Designing a minibinder against SsrA-binding protein

This site on bacterial SsrA-binding protein poses a mixed chemical problem. Its strands present nonpolar side chains, including isoleucine and tryptophan, while its loops offer glycine backbone, hydroxyl groups and charges of both signs. A binder has to cover the greasy surface without leaving polar groups buried and unpaired.

Target sequence: MNVKKRKSKNLINRKAKFEYTFVETLEAGMVLTGEEIKAVRANQLQLAGSHIKIIGGEAWWVGGIISVATGDQQRTRKLLLHSEEINRLIGKSEEKGLTIVPTKLYLKHGRAKLEIALARGKKLHDKREISKKRDIERETRRNFKSK

Starting design, a helical minibinder of 66 residues: HHEEQLEQYEAGMSPEDARMMREVRRLWRAIERIEYNGGDSPEAKRQIERLYSQQDRLLKILIANQ

Backbone model:
Amino acid sequence: MNVKKRKSKNLINRKAKFEYTFVETLEAGMVLTGEEIKAVRANQLQLAGSHIKIIGGEAWWVGGIISVATGDQQRTRKLLLHSEEINRLIGKSEEKGLTIVPTKLYLKHGRAKLEIALARGKKLHDKREISKKRDIERETRRNFKSK
Amino acid sequence: HHEEQLEQYEAGMSPEDARMMREVRRLWRAIERIEYNGGDSPEAKRQIERLYSQQDRLLKILIANQ
């Protein structure tokens, strides 16, 4: 009766893959409470809509949700990265149009890992294709109606 | 990597933000000490939750200031 636990494989941020082109990925460690680890195993979390911020030389997972019975479900969580990785992210995040997003959360030897990506919003041609598709659909509907 | 790196990061912050970031780091070390010293008791868990709450409040301010 634990069908919901099999959905833990969906600890992938599918929305980010749709919205961004990933420039580079890194694996970060994270320290979770026992309650948070239980929630992760039960697939009770949300990666979508969250980001990583570098503040004071440290990386933080901001806006992530881990559904715990007690405690703050949306607390900001420290990520564990090597200083070289932090400094590289600082340097690259100065480039316009780049952000850092979580892509996948998983357990490795009982420890939580968060794959994060330096990411760029999808190119204008994707937006142009969507707009063109809408225009064609609107035009087709109008022509059908007038006939 | 320690003090020189931290001073570098703090040099780009307001004095108030730098103080808050130092408090965030202190809270993290306090949490680590409790966990390392066998922090599985109900009292230790409550203390850790309080420290995380204090840390999160400071981080939200720091994020808003960035």
């Amino acid at each position: 009766m634990n069908v919901k636990k099999r959905k833990s494989k969906n600890l992938i941020n599918r929305k980010a893959k749709f919205e961004y082109t990933f420039v580079e990925t890194l694996e970060a460690g994270m320290v979770l409470t026992g309650e948070e680890i239980k929630a992760v195993r039960a697939n009770q979390l949300q990666l979508a809509g969250s980001h990583i911020k570098i503040i004071g030389g440290e990386a933080w997972w901001v806006g992530g949700i881990i559904s715990v019975a007690t405690g703050d479900q949306q607390r900001t969580r420290k990520l564990l990265l090597h200083s070289e990785e932090i400094n590289r992210l600082i340097g690259k995040s100065e480039e316009k149009g780049l952000t850092i997003v979580p892509t996948k959360l998983y357990l490795k030897h009982g420890r939580a890992k968060l794959e994060i990506a330096l990411a760029r919003g999808k190119k204008l041609h994707d937006k142009r294709e969507i707009s063109k598709k809408r225009d064609i659909e609107r035009e087709t509907r109008r022509n059908f109606k007038s006939k | 990597h320690h003090e020189e790196q931290l001073e570098q990061y703090e040099a780009g912050m307001s004095p108030e933000d730098a103080r808050m970031m130092r408090e965030v780091r202190r809270l993290w070390r306090a949490i680590e000490r409790i966990e390392y010293n066998g922090g599985d008791s109900p009292e230790a868990k409550r203390q850790i939750e309080r420290l995380y709450s204090q840390q999160d409040r400071l981080l939200k301010i720091l994020i808003a200031n960035q």

All structures and binding outcomes here are computational predictions, and none has been measured.

In the starting model, binder Y9 on helix 1 lies against target G56, G57 and I90. From helix 2, binder M21, V24 and W28 meet target I55, W60 and K78, respectively. Helix 3 runs from target R75 and T76 across to target I55 and V62. Each mutant is made from the best design so far, called the parent, and every mutation is in the binder.

1. Problem: Following E to Q at position 35, on helix 2, how does the binder compare with the parent? Solution: It is predicted to bind better, and it becomes the parent. Binder E35 has no stable contact with the target, and Q35 only grazes target V31. Removing a charge near a nonpolar side chain may help, but so light a contact explains little.

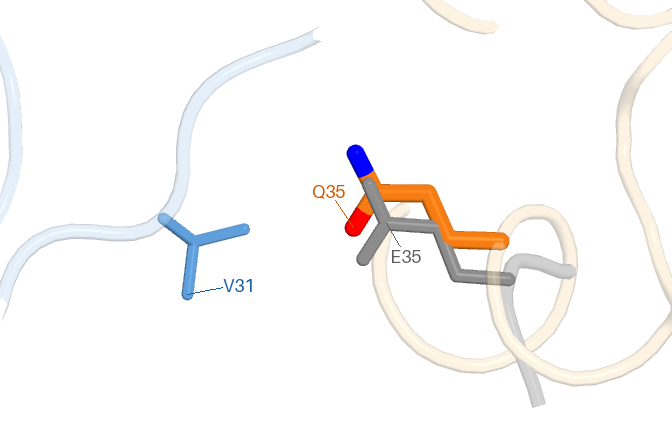
E to Q at position 35 near target V31, with the old side chain in gray, the new one in orange and the target residue in blue. Throughout, dashed lines are the polar contacts of just the one model drawn; some don't hold up in repeat predictions, and the text doesn't count them.

2. Problem: Rank Q to Y at position 55, on helix 3, against the parent: which binds more strongly? Solution: The parent, by a wide predicted margin. Binder Q55 rests on target W60, whereas Y55 hydrogen-bonds to the backbone of target T76, and binder L62 loses contact with target I55. The bulky ring may disturb how the helix sits.

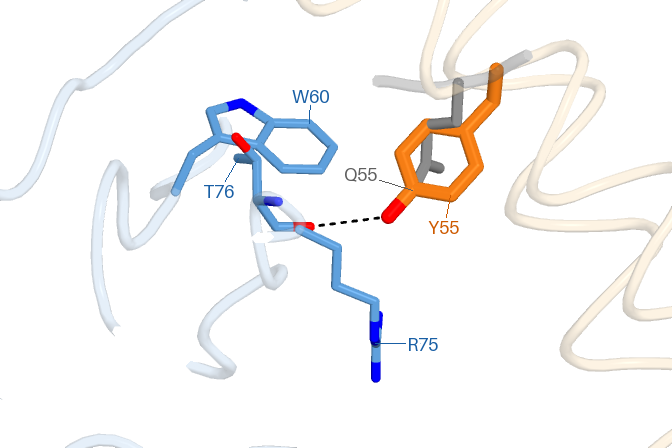
Q to Y at position 55, with target W60, R75 and T76.

3. Problem: Would D to Y at position 56, on helix 3, improve our binder? Solution: No, it is a large predicted setback. Binder D56 hydrogen-bonds to target T76, including its backbone, despite lying near the like charge of target D72. Tyrosine lies against target R75 and T76 but makes neither bond, suggesting that these bonds outweigh the repulsion.

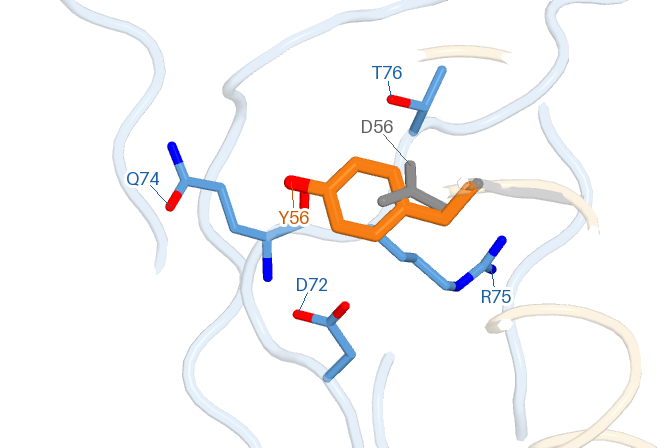
D to Y at position 56, with target D72, Q74, R75 and T76.

4. Problem: Relative to the parent, would L to A at position 62, on helix 3, be expected to raise or lower binding? Solution: Lower it, according to the prediction. Binder L62 sits against target I55, while alanine makes no lasting contact. A methyl group is probably too short to cover this nonpolar surface.

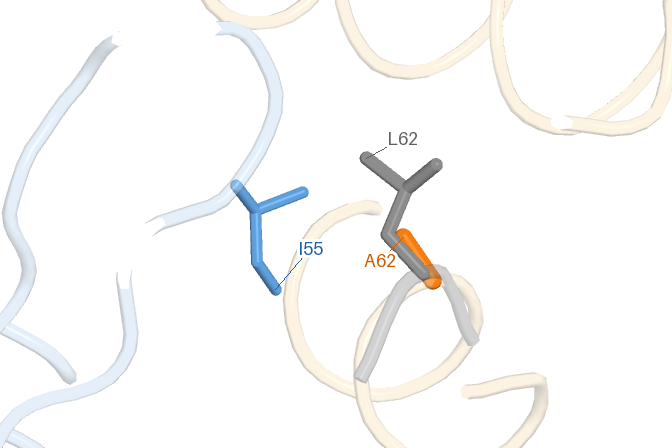
L to A at position 62, with target I55.

5. Problem: Is the mutant with R to P at position 25, on helix 2, predicted to be the better binder? Solution: No, it is predicted to be far worse. Binder R25 hydrogen-bonds to the backbone of target G56, and the mutant cannot be placed reliably on the target. Proline cannot donate that bond and probably distorts the helix as well.

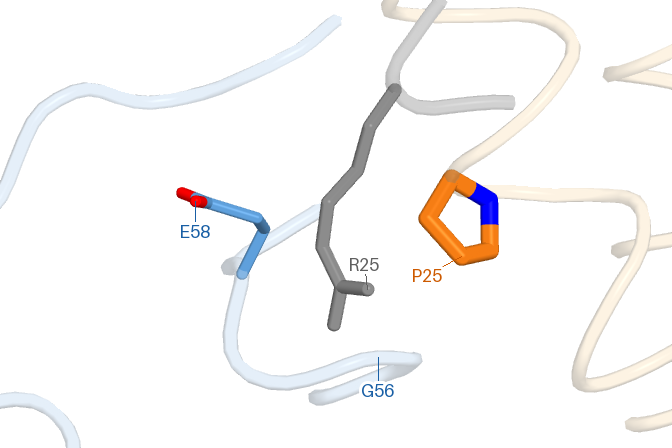
R to P at position 25, with target G56 and E58.

6. Problem: Suppose you are deciding whether to order M to I at position 13, in a binder loop. Does it bind better or worse than the parent? Solution: Much worse, as modelled. Binder M13 only brushes target I55 and G56, yet isoleucine loses that touch, and binder Y9 loses its contacts with target G57, N87 and I90. Methionine may help hold the tyrosine in place.

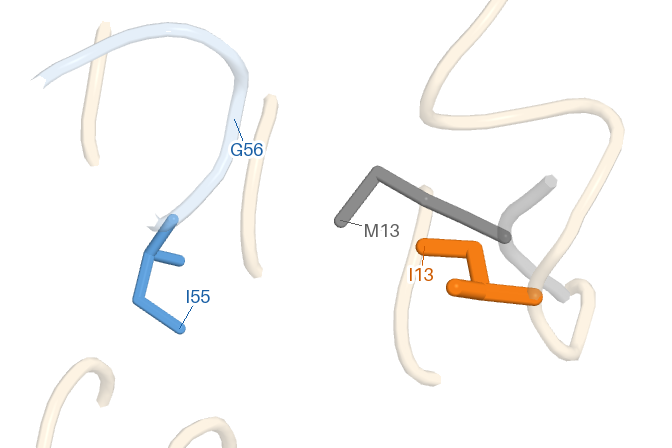
M to I at position 13, with target I55 and G56.

7. Problem: Following Y to Q at position 9, on helix 1, how does the binder compare with the parent? Solution: It is predicted to bind worse. Binder Y9 spans target G56, G57, N87 and I90 and hydrogen-bonds to that asparagine. Glutamine keeps only the contact with target G57. Glycines leave their backbone accessible, which probably suits a flat ring.

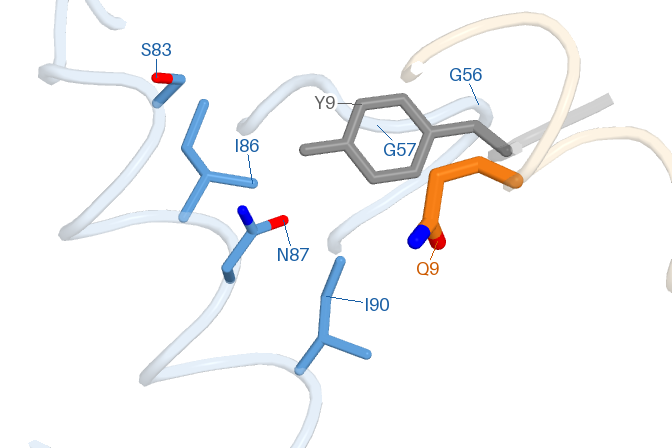
Y to Q at position 9, with target G56, G57, N87 and I90.

8. Problem: Rank Y to G at position 9 against the parent: which binds more strongly? Solution: The parent is computed to be stronger. Glycine makes only glancing contact with target G56 and G57, and the contacts with target N87 and I90 disappear. Both substitutions here suggest that the reach of the ring and its hydroxyl matters.

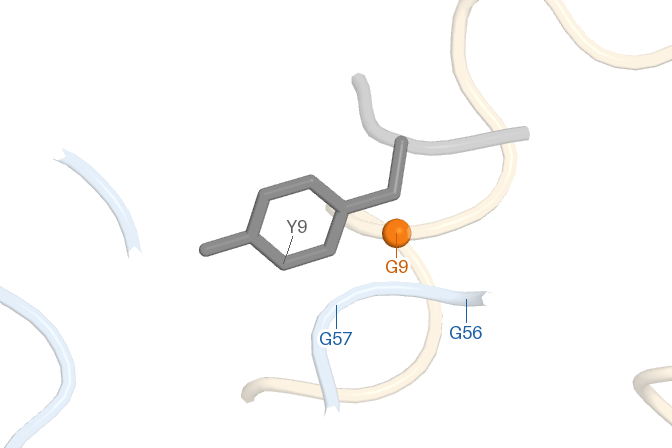
Y to G at position 9, with target G56 and G57 and the old binder laid onto the new pose.

9. Problem: Would Y to L at position 52, on helix 3, improve our binder? Solution: No, it is a predicted setback. Both side chains lie against target R75. In the mutant, binder D56 also meets that arginine, and binder K60 gains a salt bridge to target D72. These gains leave the decline unexplained, though an aromatic face may suit arginine better than leucine does.

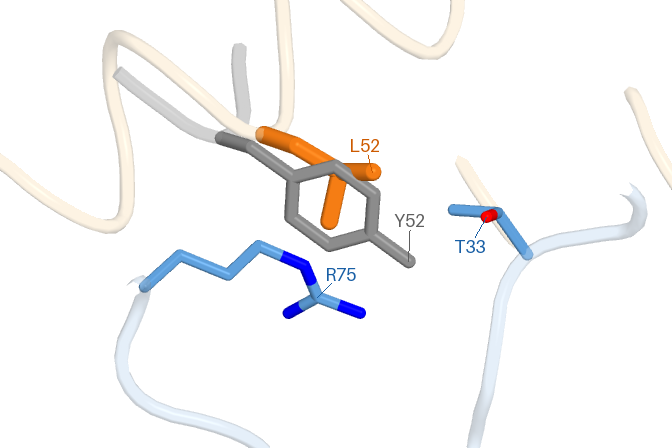
Y to L at position 52, with target T33 and R75.

10. Problem: Relative to the parent, would Y to D at position 52 be expected to raise or lower binding? Solution: It is expected to lower it sharply. Where the parent rests its tyrosine on target R75, the mutant has no dependable bound arrangement. An opposite charge apparently cannot replace broad packing against the arginine, some of which leucine still supplies.

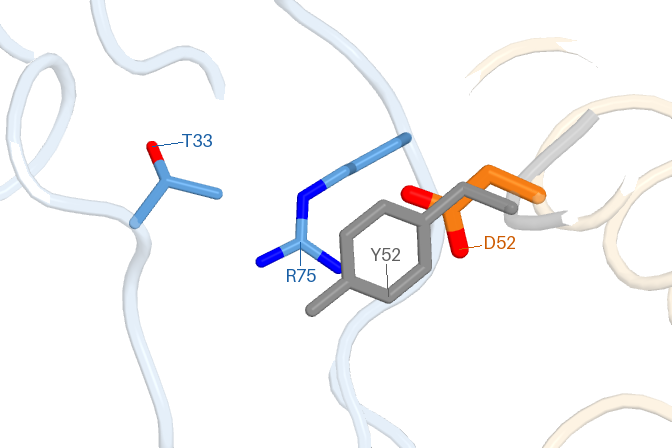
Y to D at position 52, with target T33 and R75.

11. Problem: Is the mutant with I to L at position 63, on helix 3, predicted to be the better binder? Solution: No, it is predicted to be comparable, so the parent stays. Leucine keeps isoleucine's contacts with target I55 and V62 and adds target K53. This patch seems to accept either shape of similarly sized nonpolar side chain.

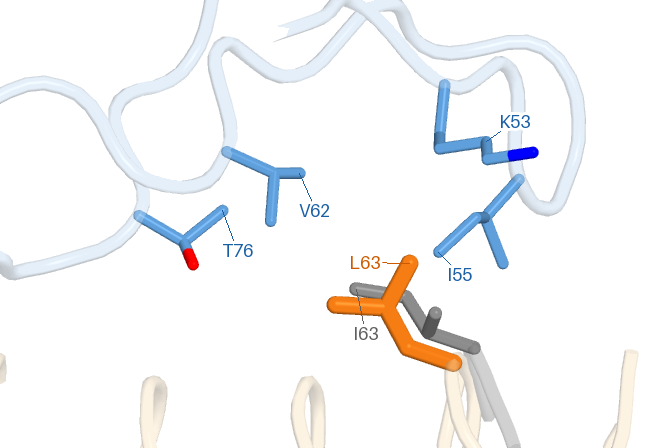
I to L at position 63, with target K53, I55, V62 and T76.

12. Problem: You are considering an order for M to I at position 21, on helix 2. Does it bind better or worse than the parent? Solution: Worse; predicted binding drops steeply. Both residues contact target I55 and G56, and the mutant adds packing of binder R25 on target G56 and binder L59 on target I55. The contacts do not explain the loss, though branched isoleucine may fit less easily than flexible methionine.

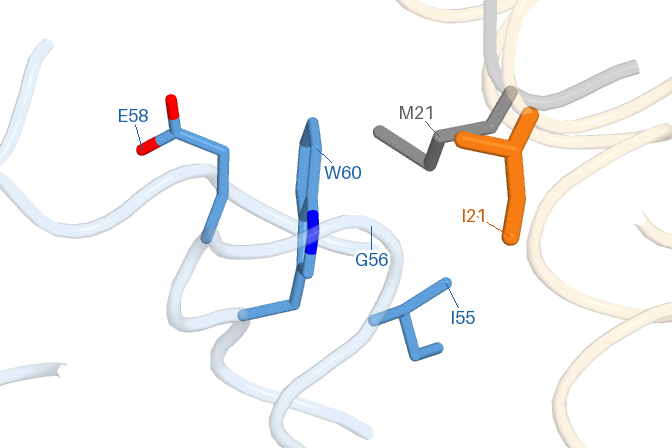
M to I at position 21, with target I55, G56, E58 and W60.

13. Problem: Following L to F at position 62, how does the binder compare with the parent? Solution: It is predicted to bind far worse. Phenylalanine still meets target I55, but binder Y9 loses target G56, while binder L6, D56 and L59 pick up target G57, R75 and I55, respectively. The larger ring may shift the whole binder. Taken with alanine, this suggests that leucine's intermediate size suits the site.

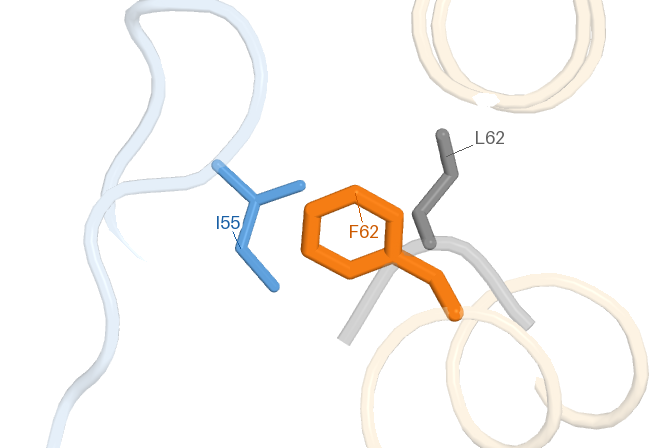
L to F at position 62, with target I55.

14. Problem: Rank R to F at position 25 against the parent: which binds more strongly? Solution: The parent is modelled as much stronger. Phenylalanine leans on target E58 instead of bonding to the backbone of target G56, and binder Q55 leaves target W60. Like proline, it has no side-chain donor, which points to the lost hydrogen bond as a shared cause.

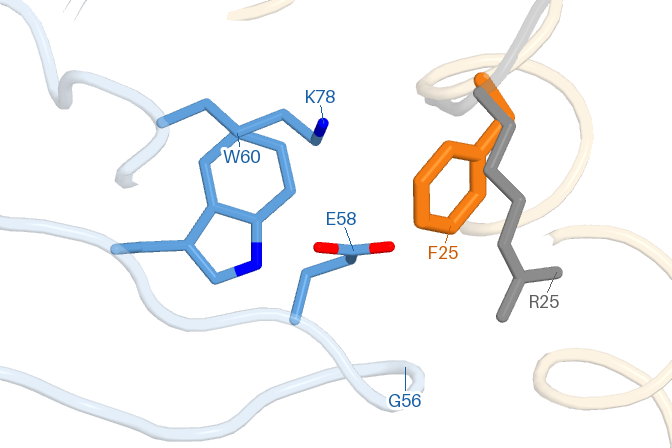
R to F at position 25, with target G56, E58, W60 and K78.

15. Problem: Would M to Q at position 13 improve our binder? Solution: No, it is a predicted setback. The light touch on target I55 and G56 is gone, and binder Y9 loses its bond to target N87 and its contact with target I90. Glutamine is unbranched near the backbone, so methionine's apparent supporting role may need both length and nonpolar character.

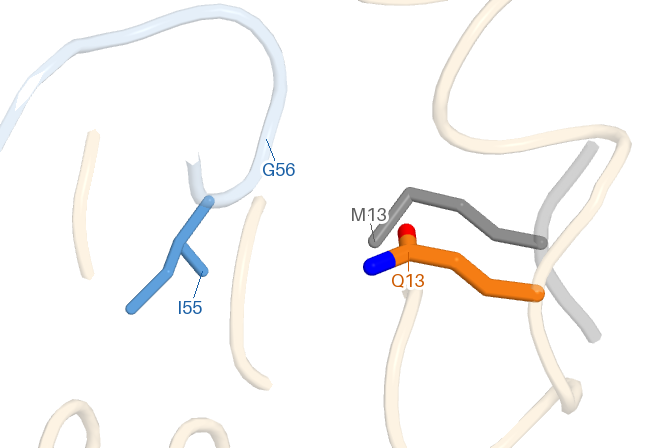
M to Q at position 13, with target I55 and G56.

16. Problem: Relative to the parent, would D to E at position 56 be expected to raise or lower binding? Solution: It is expected to raise it, and the mutant becomes the parent. Glutamate keeps the hydrogen bonds to target T76 and adds packing against target R75 and T76, though it remains near target D72. Binder E49 now meets target G71, while binder Q55 leaves target W60. The extra methylene probably supplies packing without sacrificing the bonds that tyrosine loses.

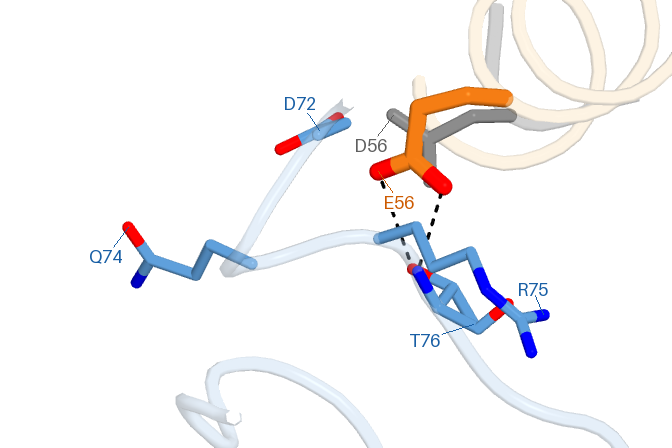
D to E at position 56, with target D72, Q74, R75 and T76.

The best design carries E to Q at position 35 and D to E at position 56. It is predicted to bind far better than the starting design, and its interface is modelled with confidence.

Final sequence: HHEEQLEQYEAGMSPEDARMMREVRRLWRAIERIQYNGGDSPEAKRQIERLYSQQERLLKILIANQ

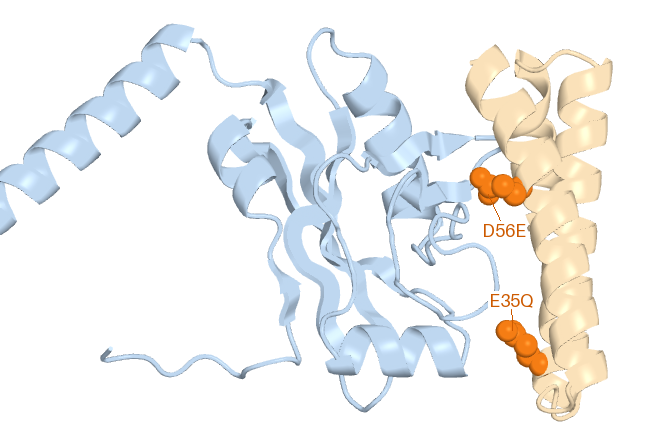
The final complex, with the target in pale blue, the binder in pale orange and the changed side chains, Q35 and E56, as orange spheres.

The predictions favor nonpolar cover over target I55, W60 and V62, supplied by binder M21, V24, L59, L62 and I63. Among the residues tried, they prefer methionine at position 21 and leucine at 62, and accept isoleucine or leucine at 63. Around this patch, they favor tyrosine at 9 across target G56, G57, N87 and I90, apparently supported by methionine at 13, and tyrosine at 52 against target R75. The preferred polar residues are arginine at 25 for the backbone of target G56, glutamate at 56 for target T76, and neutral glutamine at 35.

The predictions argue against aromatic rings at binder positions 25, 55, 56 and 62, proline at 25, smaller side chains at 9, 52 and 62, and isoleucine in place of either methionine. They favor added packing that preserves the existing hydrogen bonds, although extra contacts alone do not ensure a better design.